Student: The target is the cell envelope integrity protein TolA: MKYMALIITALALAGCAHKAPSSPKVSQSTDVAAYAAEFRNAVQAKIYDADMYAGNNCVLQISMQRDGKINDVTAQGGDPALCQAAIKAVQVAEIPAPPTDEIYNKVKNARLDFAL

The starting antibody Fv, numbered sequentially along its heavy chain (HC) and light chain (LC), is: VH: EVKLHQSGAELVNPGASVKISCKAPGYFFLDAEMEWVKQRPGHGLEWIGEIFEDLLFSNYNEKFKDKATFTADTSSNTAYMQLSSLTSDDSAVYYCAKDVTEYWGQGTTVTVSS VL: DIELTQSPSSMYASLGERVTITCKASQDIGDRLNWFQQKPGKSPKTLIYHASDLADGVPSRFSGSGSGQDYSLIISSLEFEDMGIYYCLQDAFTPSTFGGGTKLELK

Tutor: All structures and changes in binding described here are predictions rather than measurements.

Student: What does the first step, HC F57Y, do?

Tutor: Predicted affinity decreases, so the starting design remains the parent. In CDR-H2, F57 rests against target A36, V107, A110 and L112. An added hydroxyl may suit that nonpolar patch poorly, but the variant cannot be placed reliably enough to tell.

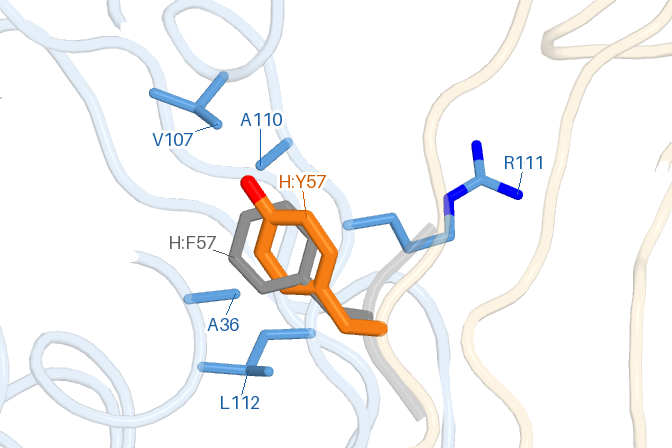
HC F57Y, with the old side chain gray, the new one orange, and target A36, V107, A110 and L112 blue. Each close-up shows one of several predicted models, with close polar atoms joined by dashes; the description keeps to bonds found in a majority of the models.

Student: And its neighbor, HC S58L?

Tutor: It is predicted to weaken binding and is dropped. S58 makes a backbone-to-backbone hydrogen bond with R111 on a target strand. Leucine might disturb that pairing, though its modelled complex is too uncertain to say.

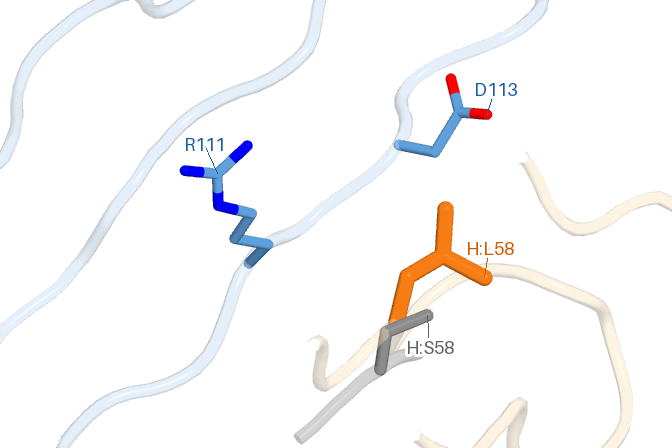
HC S58L beside target R111 and D113.

Student: What about HC A32S in CDR-H1?

Tutor: Predicted affinity is about the same, and the parent stays. Either residue only grazes target S29. LC R32 stops packing against target Q28, at no apparent cost.

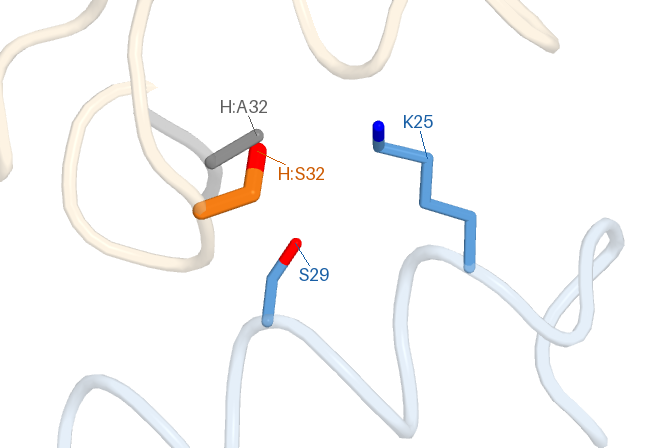
HC A32S with target K25 and S29.

Student: How does HC L55V fare?

Tutor: Predicted affinity increases greatly, making this the parent. Leucine lies against A33 and A37 on a target helix, whereas valine meets A36 and A37. Elsewhere, HC E50 gains a salt bridge to target K106, and LC R32 loses its packing with target Q28. The shorter side chain may let CDR-H2 settle better against these small alanines.

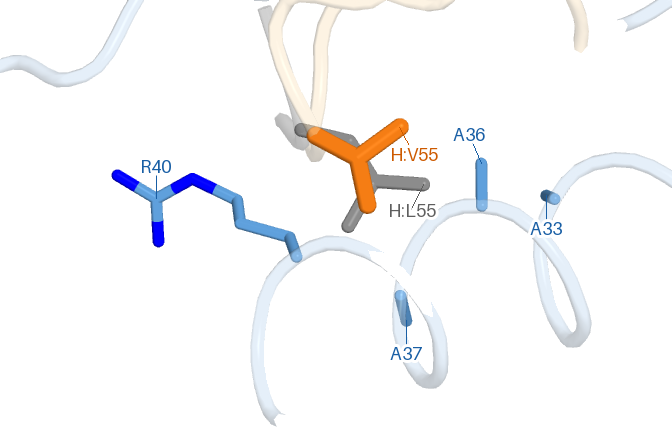
HC L55V with target A33, A36, A37 and R40.

Student: What happens with HC F57L?

Tutor: It is predicted to strengthen binding and is kept. Leucine retains target A110 and L112 while giving up A36 and V107, and HC V55 shifts from target A37 to A33. The patch seems to suit a nonpolar side chain smaller than an aromatic one.

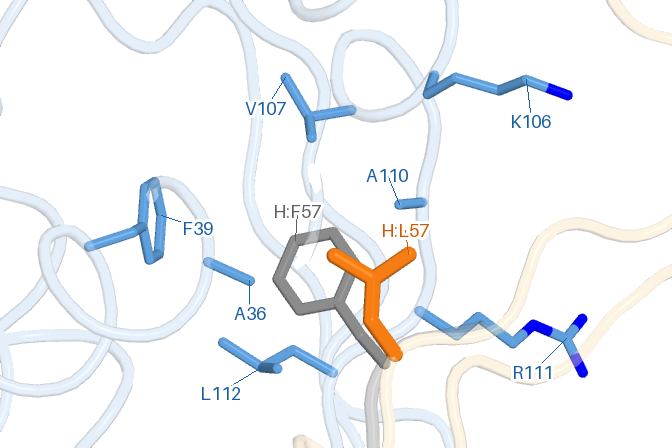
HC F57L among target A36, V107, A110 and L112.

Student: And HC E53M, in the same loop?

Tutor: It is level with the parent by the score and is not retained. Neither residue has a lasting contact with the target, which may explain why. A hydrogen bond from HC E33 to target S29 disappears with little effect.

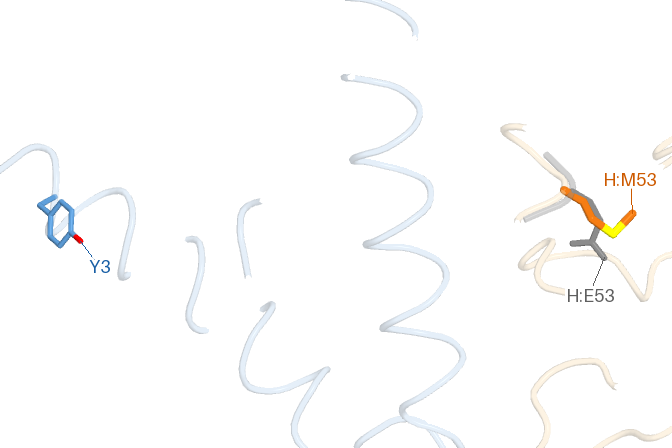
HC E53M with target Y3.

Student: What does LC F93D do in CDR-L3?

Tutor: The design is more likely to bind, by the model, and becomes the parent. Phenylalanine merely brushes target N105, while aspartate forms a salt bridge with target K108. Trading an underused ring for a complementary charge plausibly helps. LC Y49 also gains packing against target S23.

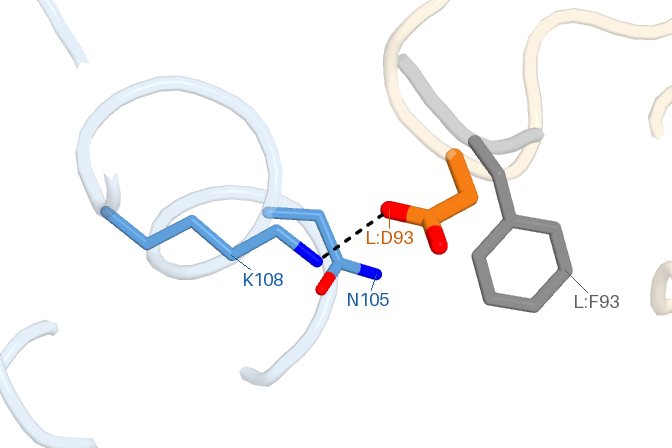
LC F93D with target N105 and K108.

Student: How about HC V100D + LC G30R + LC T94I?

Tutor: Predicted affinity increases, and all three edits carry forward. In CDR-H3, V100 hardly reaches target K25, whereas D100 packs against it and forms a salt bridge, as HC D99 loses its packing there. In CDR-L1, R30 lightly touches target E102, where glycine has no stable contact. LC I94 exchanges threonine's hydrogen bond to the target N105 backbone for packing against K106. This step alone cannot divide the credit.

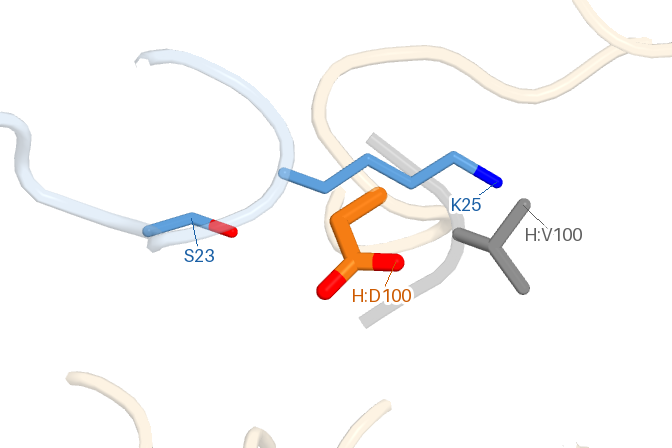
HC V100D with target S23 and K25.

Student: What if one is reversed, with HC D100V?

Tutor: Predicted binding hardly changes, so the parent keeps D100. The packing and salt bridge with target K25 vanish, while LC R32 gains a salt bridge to target E102. Either that compensates, or the previous gain comes mainly from one or both LC edits.

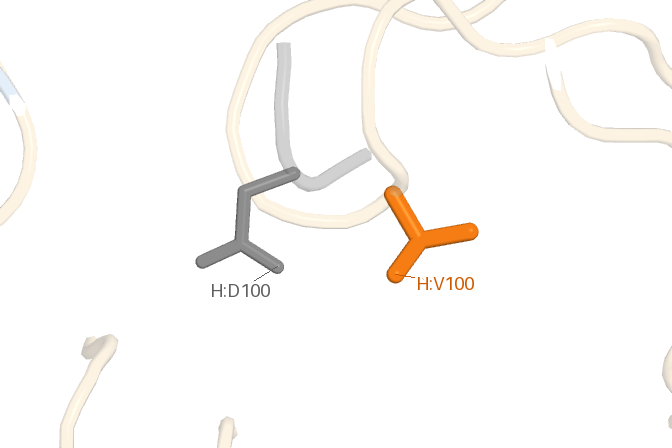
HC D100V, with the old binder laid onto the new pose and no target residue close enough to draw.

Student: What comes of HC V55I?

Tutor: Predicted affinity decreases sharply, and valine stays. In the parent, V55 contacts target A33, A36 and A37, and its backbone hydrogen-bonds to R40. Isoleucine preserves all of this except the A37 contact. Since both leucine and isoleucine fare much worse than valine, this spot probably has little room for an extra carbon.

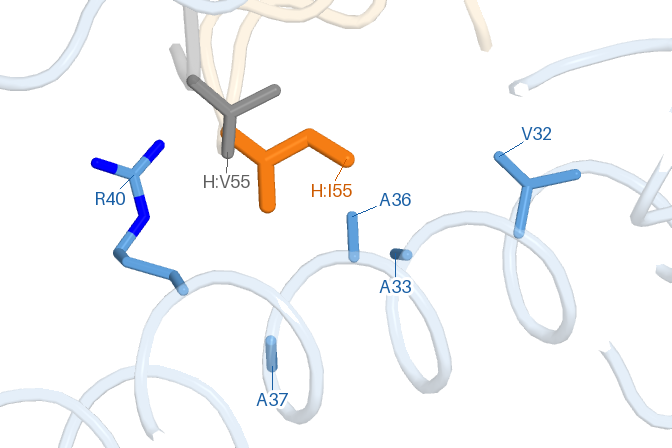
HC V55I facing target A33, A36, A37 and R40.

Student: And HC L56I + HC E102Y + LC Y49S?

Tutor: The combination is far inferior by the score and is discarded. HC I56 keeps leucine's backbone pairing and packing with target D113, and HC position 102 has no steady contact either way. In the LC framework, serine loses Y49's hydrogen bond to the target S22 backbone and its packing against S23. The binder also shifts, losing the packing of HC D100 with target K25 and LC H50 with target P24. Removing that tyrosine is a plausible cause, but no variant isolates it.

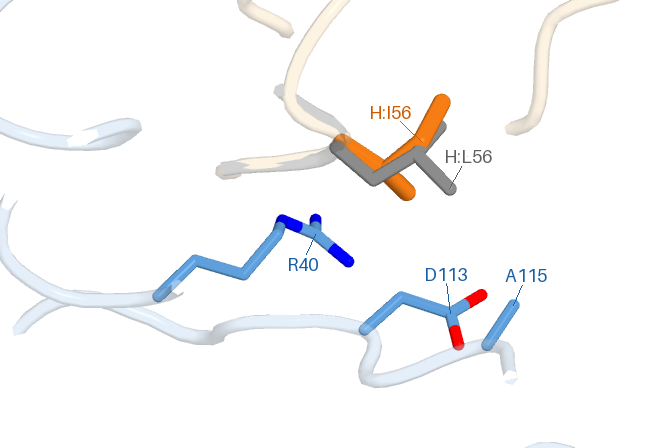
HC L56I with target R40, D113 and A115.

Student: What about HC F28R?

Tutor: Predicted affinity is essentially unchanged, and the parent stands. Neither side chain at this CDR-H1 position engages the target consistently, so the new charge seems to have nothing to act on.

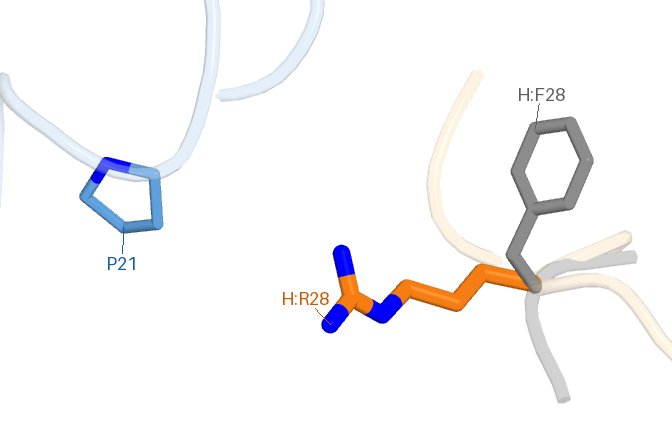
HC F28R with target P21.

Student: How does LC A92Y do?

Tutor: It is about as likely to bind, by the model, and is not adopted. Alanine skims target N105, while tyrosine packs against target E102 and hydrogen-bonds through its backbone to N105. HC Y103 gains contact with target P21 and LC R30 a salt bridge to target D101, but LC I94 loses its packing with target K106. The gains and the loss may offset each other.

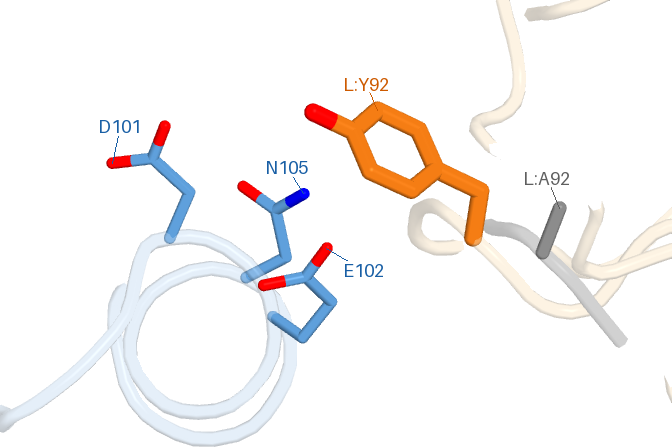
LC A92Y with target D101, E102 and N105.

Student: And HC D100Y?

Tutor: The score shows little difference, so aspartate remains. Tyrosine makes only glancing contact with target K25, in place of packing and a salt bridge. Together with the valine result, this suggests that the bridge is dispensable.

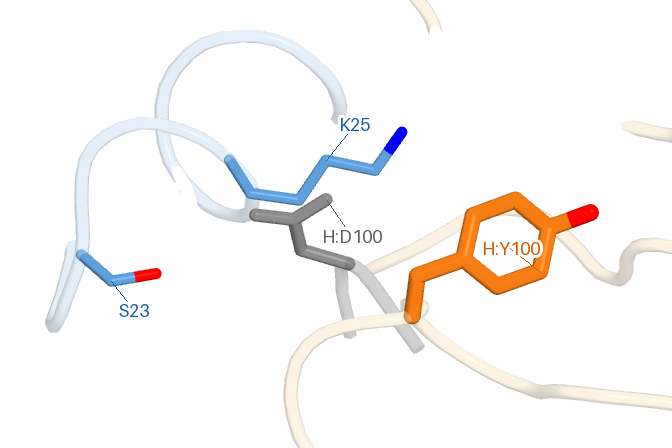
HC D100Y with target S23 and K25.

Student: What does HC N59S do in CDR-H2?

Tutor: It is predicted to weaken binding greatly and is rejected. Both residues hydrogen-bond to the backbone of target K106. HC V55 loses contact with target A33, but the contacts do not readily explain so large a drop.

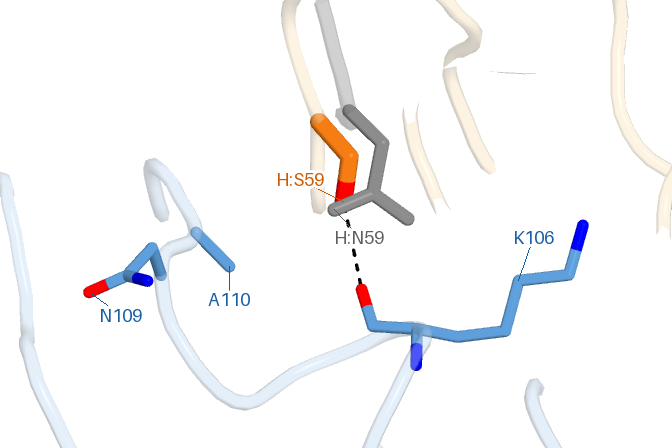
HC N59S with target K106, N109 and A110.

Student: Which design is best overall?

Tutor: The one carrying HC L55V + HC F57L + HC V100D + LC G30R + LC F93D + LC T94I, which is far superior to the start by the score: VH: EVKLHQSGAELVNPGASVKISCKAPGYFFLDAEMEWVKQRPGHGLEWIGEIFEDVLLSNYNEKFKDKATFTADTSSNTAYMQLSSLTSDDSAVYYCAKDDTEYWGQGTTVTVSS VL: DIELTQSPSSMYASLGERVTITCKASQDIRDRLNWFQQKPGKSPKTLIYHASDLADGVPSRFSGSGSGQDYSLIISSLEFEDMGIYYCLQDADIPSTFGGGTKLELK

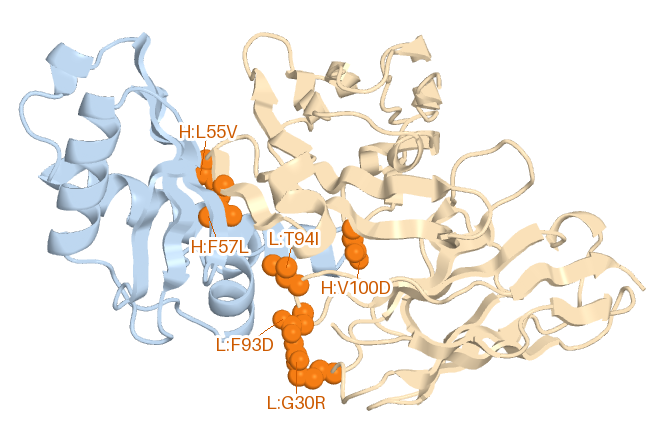
The whole final complex, with the target pale blue, the binder pale orange and side chains that differ from the start as orange spheres.

Student: So what does this target want from a binder?

Tutor: The predictions favor a closely fitted CDR-H2: valine at HC 55 against the target's helical alanines, leucine at HC 57 against target A110, and asparagine at HC 59. The backbones of HC L56 and S58 pair with target D113 and R111.

Around that core, the confidently modelled interface sets acidic residues against target lysines. LC D93 meets K108, HC E50 meets K106, and HC E33, HC E35 and LC D91 meet K25, perhaps explaining why HC 100 need not be acidic too. LC Y49 and H50 supply rings against target S23 and P24, while LC R30 and I94 have support only as part of a combination.

The predictions argue against leucine or isoleucine at HC 55, tyrosine at HC 57, leucine at HC 58, serine at HC 59 and, less certainly, losing LC Y49. They reward fit at the core more consistently than extra contacts at the edge.